Q: The target is an SMI1/KNR4 family protein from Bacillota: MTIVELEKELNKIGVPKELYSLMIGGFPNEKLCIVKEESWQVYYSERGHKSGLNVFDTEADACEFFLRKMKRYSTI

The starting nanobody, numbered sequentially along its chain, is: QLQLVESGGGLVQAGGSMRLSCAASGTVRLLFVGWHRQAPGKQRELVAKIIKGYTYYDDSVKGRFTISRDNTKNTVYLQMNSLKVEDTAVYYCAAELSIRYDDDYWGQGTQVTVSS

In silico complex, binder last:
Amino acid sequence: MTIVELEKELNKIGVPKELYSLMIGGFPNEKLCIVKEESWQVYYSERGHKSGLNVFDTEADACEFFLRKMKRYSTI
Amino acid sequence: QLQLVESGGGLVQAGGSMRLSCAASGTVRLLFVGWHRQAPGKQRELVAKIIKGYTYYDDSVKGRFTISRDNTKNTVYLQMNSLKVEDTAVYYCAAELSIRYDDDYWGQGTQVTVSS
């Protein structure tokens, strides 16, 4: 699964866009974030802080983890 | 600690209406609230959920049930119309505070009985 496929799937199952941030990074408020730095990183960001950092060697593993976490917020 | 209290259940005739309430204690803001139900001998099933004003309904209740939220009272409602005998169950609310926390909070449930 790529970032493009992840975005399509999140839209397909109706996860509210205000809950996540793809490939932007930084400190968005109250969002689950995925970025590529030296490694693939998934973290939660709120009030200027990052928490729950998970690091992955591959895009596929990061995207699958991200989707698995976000599925419960599906509205479709 | 977050506590959820369901109310509004009881006995109603088929075709009737009933409104359930789920009141959350304290001043905490809820990310997600869902209504589940469990009929005797059946598995607990999600009926409706509300996330940031977005709603979801199980196909068995779509068009008949409406979930809504009053943030000023920290309360979520389930309006149930056109009730059927098969809607008979214990109804539970469940909530999550934030994506950061993996903990679900559950109420103790309220009985809804639909008679023919």
């Amino acid at each position: 699964m790529t970032i493009v496929e992840l975005e399509k799937e999140l839209n397909k199952i109706g996860v509210p866009k205000e809950l996540y941030s793809l490939m932007i990074g930084g400190f968005p408020n109250e969002k689950l974030c995925i970025v590529k730095e030296e490694s693939w990183q998934v973290y939660y960001s709120e009030r200027g802080h990052k928490s729950g950092l998970n690091v992955f060697d591959t895009e596929a593993d990061a995207c699958e983890f991200f989707l698995r976490k976000m599925k419960r917020y599906s509205t479709i | 600690q977050l506590q959820l209290v369901e109310s509004g259940g009881g006995l109603v005739q088929a075709g009737g209406s009933m409104r359930l309430s789920c009141a959350a204690s304290g001043t905490v803001r809820l990310l997600f609230v869902g209504w589940h139900r469990q009929a005797p001998g059946k598995q607990r099933e999600l009926v409706a959920k509300i996330i940031k004003g977005y709603t979801y309904y199980d196909d068995s209740v779509k068009g008949r049930f409406t979930i809504s939220r009053d943030n000023t009272k920290n309360t979520v409602y389930l309006q149930m119309n056109s009730l059927k005998v098969e809607d008979t169950a214990v109804y539970y609310c469940a909530a999550e505070l934030s994506i950061r926390y993996d903990d679900d909070y559950w109420g103790q449930g309220t009985q809804v009985t639909v008679s023919s």

A: The structures and binding changes are all computed predictions, not measurements.

Q: What do R100N and D102N do in the binder's CDR3?

A: Predicted affinity is about the same, so neither is kept. Salt bridges to target E46 and K69 disappear, while N100 still rests against target Y44 and adds a hydrogen bond to S51. The bridges may contribute little, or new contacts may offset their loss.

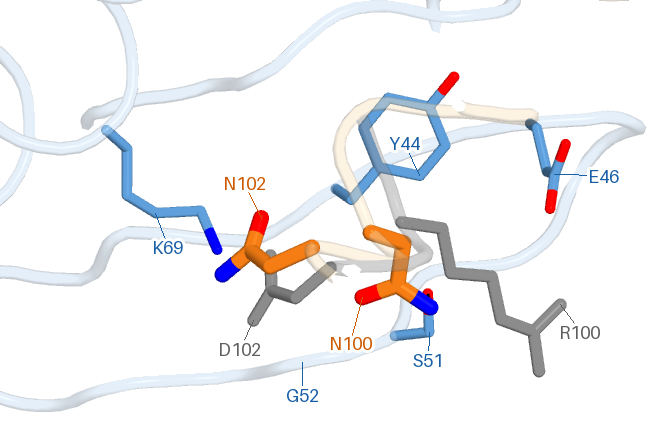
R100N and D102N near target Y44, E46, S51 and K69, with old side chains gray, new ones orange and target residues blue. The close-ups each come from a single predicted structure, whose polar contacts are dashed; some don't hold up in repeat predictions, and the text doesn't count them.

Q: What about I99L, also in CDR3?

A: Predicted binding hardly changes, and the starting sequence remains the working design. Both isomers touch target L19, Y44 and Y73, with leucine trading M70 for K31. This largely hydrophobic patch seems to accept either shape.

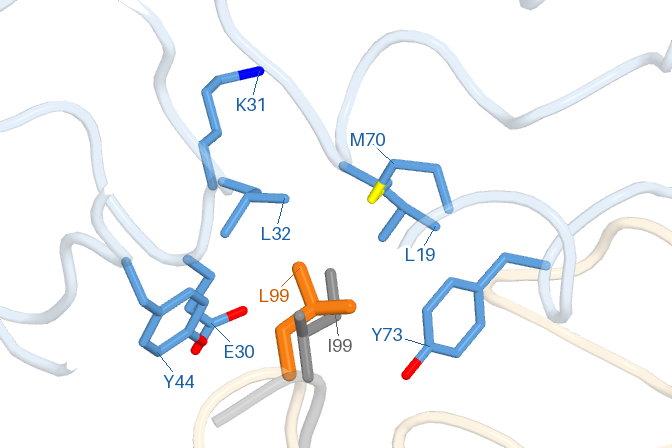
I99L among target L19, K31, Y44, M70 and Y73.

Q: And I51Q in CDR2 with E96L in CDR3?

A: This variant is an equivalent predicted binder and is set aside. Q51 adds a hydrogen bond to the backbone of target Y73. L96 still touches that tyrosine but loses glutamate's hydrogen bond to it and the salt bridge to target R72. Gains and losses may cancel.

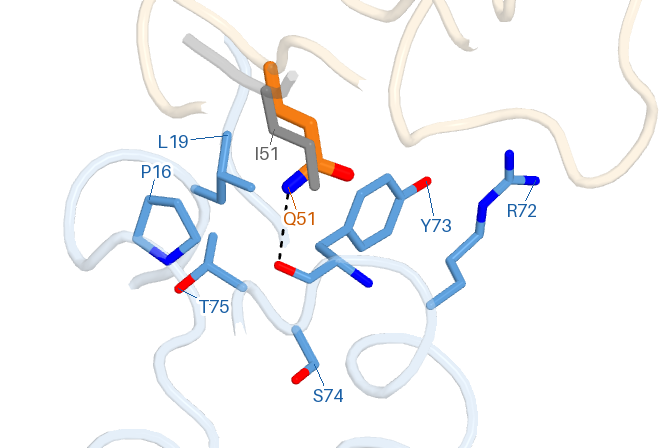
I51Q beside target P16, L19 and Y73.

Q: How does L31F in CDR1 fare?

A: Predicted affinity is higher, and F31 enters the working design. Leucine touched only Y73 on the target, whereas phenylalanine reaches L19 too. The larger ring probably covers more of this nonpolar surface. Binder K52 also gains a salt bridge to target E18.

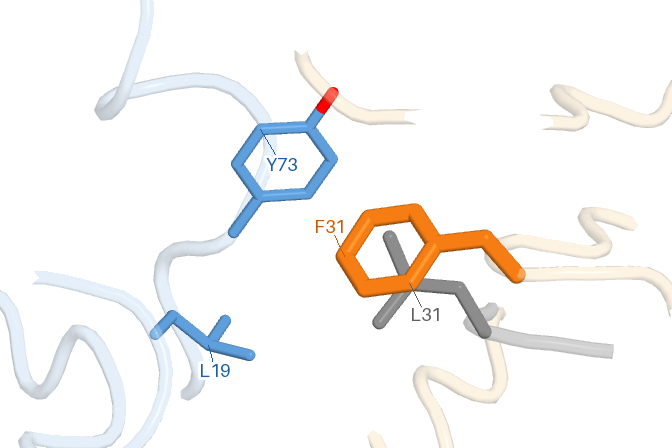
L31F with target L19 and Y73.

Q: What happens with the neighboring mutations F31M and F32E?

A: They are predicted to diminish binding sharply and are dropped. The two phenylalanines covered target L19, R72 and Y73. The variant cannot be placed reliably, so its contacts are unknown, but removing both rings and bringing a charge to that surface is plausibly costly.

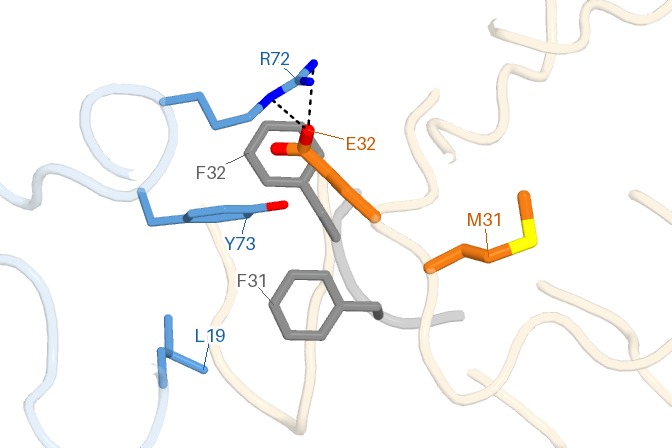
F31M and F32E, shown with target L19, R72 and Y73.

Q: What about E96Q and D102E in CDR3?

A: The result is a better predicted binder, and both mutations carry forward. Q96 gives up the salt bridge to target R72 but keeps its packing and hydrogen bond with Y73. E102 preserves the bridge to target K69. A neutral amide may be easier to bury, or the longer acid may reach more comfortably; the pair does not separate these effects.

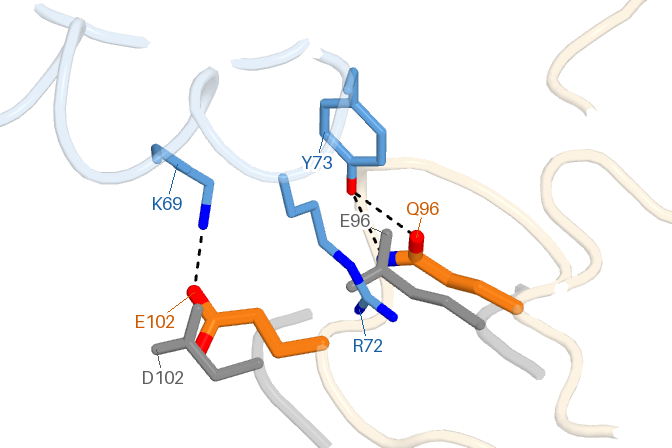
E96Q and D102E near target K69, R72 and Y73.

Q: What does I99L do on this background?

A: It leaves predicted affinity essentially level, so I99 stays. Leucine adds target L19, K31 and L32 to isoleucine's contacts with Y44 and Y73, while binder S98 loses its hydrogen bond to Y44. Touching more residues is not necessarily a net gain.

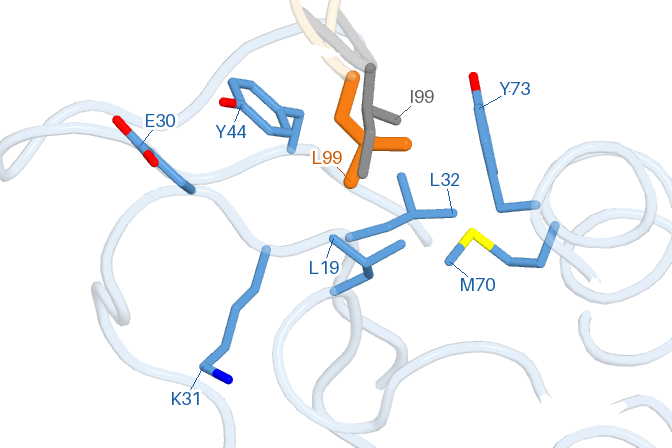
I99L with target L19, K31, L32, Y44 and Y73.

Q: And R29H in CDR1 with I51Y in CDR2?

A: Predicted affinity is lower, and neither is retained. Y51 leaves target Y73 for P16, E18 and L19, hydrogen bonding to E18. H29 has no stable partner, and target E30 loses its salt bridges from both binder R29 and K52. Those losses may outweigh the tyrosine's new contacts.

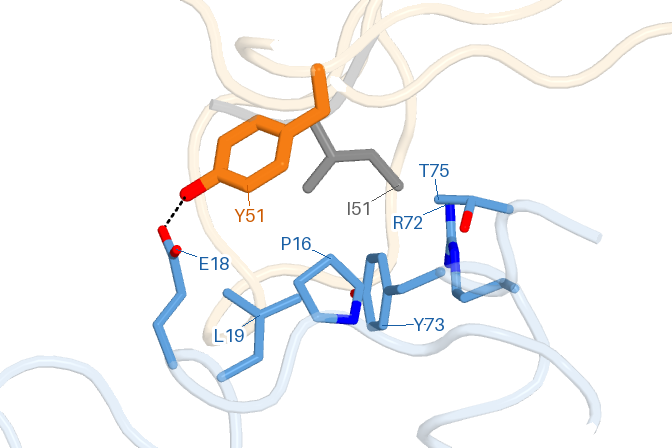
I51Y near target P16, E18, L19 and Y73.

Q: How about F31V in CDR1 with E102Y in CDR3?

A: This is a far poorer predicted binder, so the working design stands. The small valine only grazes target L19 and loses Y73, while Y102 gives up the bridge to target K69 without settling elsewhere. Losing the ring at 31 is a plausible cause, given L31F, though neither mutation is isolated here.

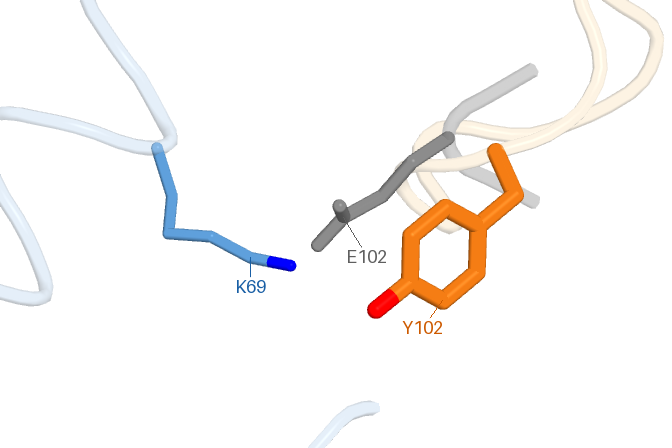
E102Y beside target K69.

Q: What comes of S98I and D104E in CDR3?

A: Together they are predicted to diminish binding, and both are discarded. Isoleucine cannot make serine's hydrogen bond to target Y44 and merely brushes E46. E104 keeps the bridge to target R72 and lies against it, but binder F32 loses contact with that arginine. Either disturbance could matter.

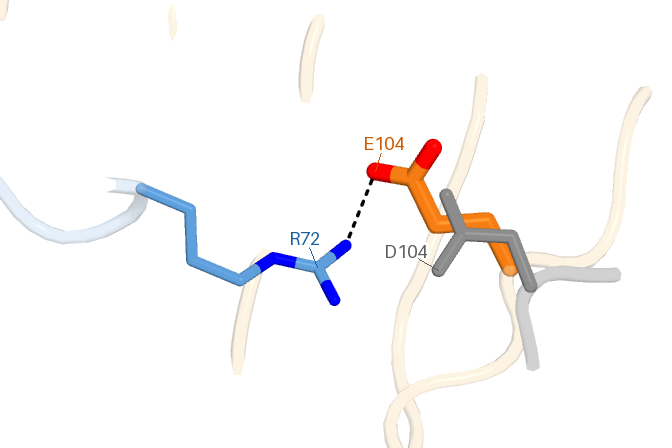
D104E beside target R72.

Q: And F32D in CDR1 with T55H in CDR2?

A: Predicted affinity is much lower, and the pair is rejected. No dependable bound arrangement emerges. Binder T55 scarcely reached target T75, whereas F32 lay against target R72 and Y73, so swapping that ring for a short acid is the likelier cause.

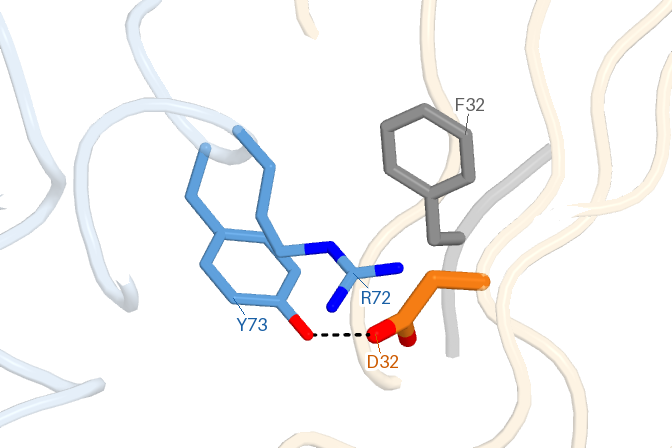
F32D with target R72 and Y73.

Q: What if F32D is paired with R100M in CDR3?

A: It is again a far poorer predicted binder and is not kept. R100 had rested on target Y44, but the new complex is too uncertain to assign contacts. Each variant with an acid at 32 has fared this way, which suggests the position tolerates one badly despite the nearby target R72.

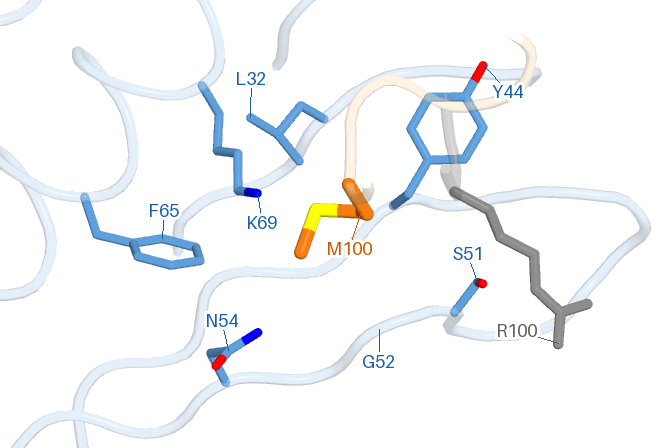
R100M near target Y44, S51 and K69, with the old binder laid onto the new pose.

Q: What about I99L together with D104L in CDR3?

A: These are predicted to boost binding, and both join the working design. L99 adds target L19 and K31 to its contacts, and L104 replaces the salt bridge to target R72 with packing. Binder Q96 and E102 gain hydrogen bonds to R72. Since I99L alone was neutral, D104L appears to make the difference, at least alongside L99, perhaps by covering the arginine's hydrocarbon stem.

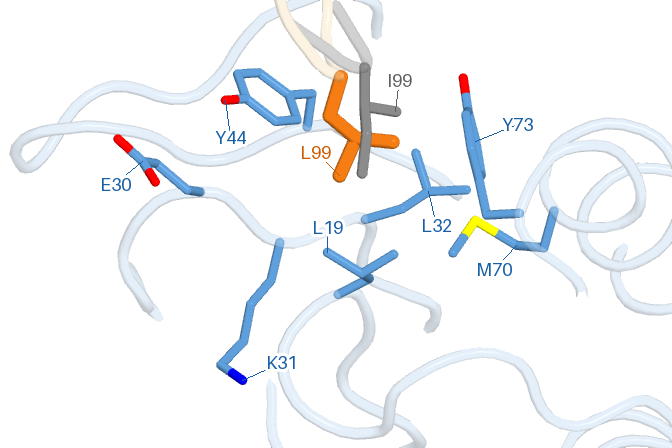
I99L amid target L19, K31, Y44 and Y73.

Q: And F32L in CDR1 with the reversal L104D?

A: Predicted affinity barely moves, so F32 and L104 remain. Binder L32 keeps target Y73 but loses R72, which regains its bridge from D104. Binder R29 also recovers its bridge to target E30. A smaller hydrophobe seems tolerable at 32, though the contacts do not clearly explain why undoing D104L costs nothing here.

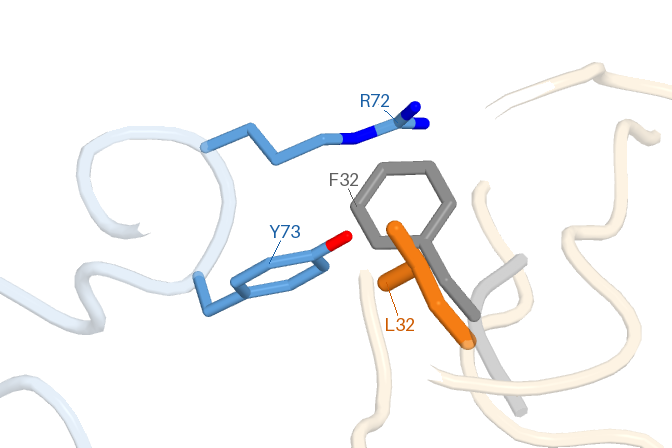
F32L next to target R72 and Y73.

Q: How do K52Y and Y54V in CDR2 fare?

A: They are predicted to diminish binding greatly and are left out. Y52 lies against target E18 and L19 but cannot replace lysine's salt bridges to E18 and E30. V54 keeps target P16 while losing the packing and hydrogen bond with E18. This acidic patch appears to need charged or polar partners.

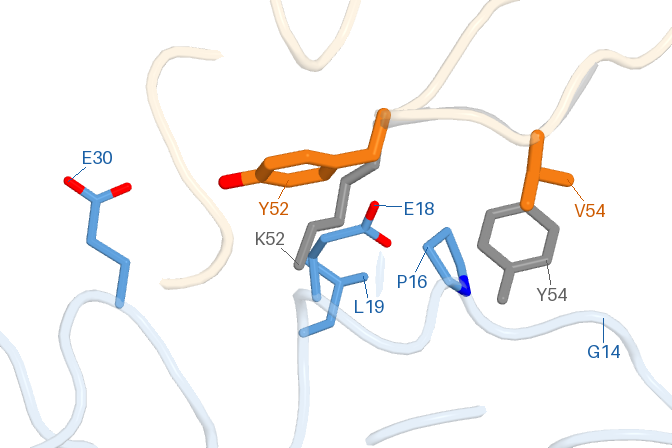
K52Y and Y54V near target P16, E18, L19 and E30, with the old binder laid onto the new pose.

Q: What about I51F in CDR2 with E102Y in CDR3?

A: Predicted affinity is higher, and both are adopted. F51 reaches target P16 and L19 while retaining Y73, which the earlier tyrosine at 51 lost. Y102 gives up the salt bridge to target K69 but lies along K69 and R72 and hydrogen bonds to the backbone of R68. It found no stable contact when paired with F31V, so its fit seems to depend on context. Either mutation could supply the gain.

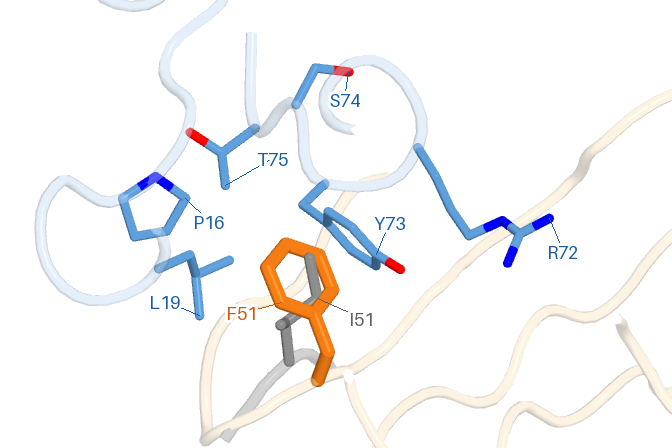
I51F among target P16, L19 and Y73.

Q: Which design is best overall?

A: The working design, now a far better predicted binder than the start, with a confidently modelled interface. It carries L31F, I51F, E96Q, I99L, D102Y and D104L: QLQLVESGGGLVQAGGSMRLSCAASGTVRLFFVGWHRQAPGKQRELVAKIFKGYTYYDDSVKGRFTISRDNTKNTVYLQMNSLKVEDTAVYYCAAQLSLRYYDLYWGQGTQVTVSS

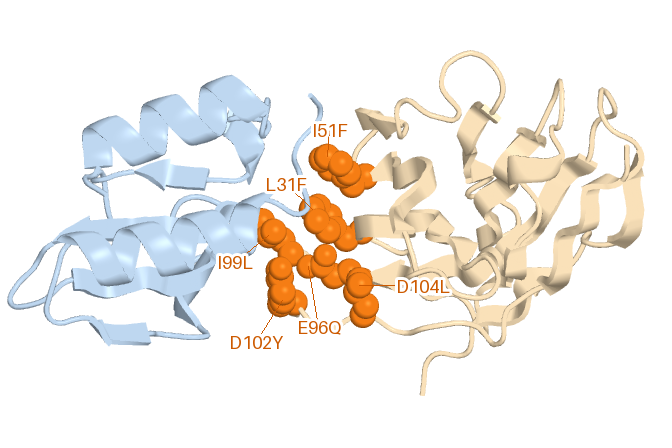
The whole final complex, target pale blue and binder pale orange, with side chains that differ from the start as orange spheres.

Q: What does this target want from a binder?

A: The predictions favor hydrophobic cover over target L19 and Y73, from phenylalanines at binder 31 and 51 and leucine or isoleucine at 99, with phenylalanine or possibly leucine at 32. Around target K69 and R72, they favor packing and hydrogen bonds from neutral Q96, Y102 and L104, although each arrived in a pair of mutations. At target E18, they favor a positive K52 and a hydrogen-bonding Y54. Binder K49 bonds to the target backbone at R72 and S74, Y56 covers target T75 and I76, and R100 meets target Y44 and S51.

Judging from paired mutations, the predictions argue against an acid at 32, a small side chain at 31, and replacing K52 and Y54 together. The pairs R29H with I51Y and S98I with D104E are also disfavored.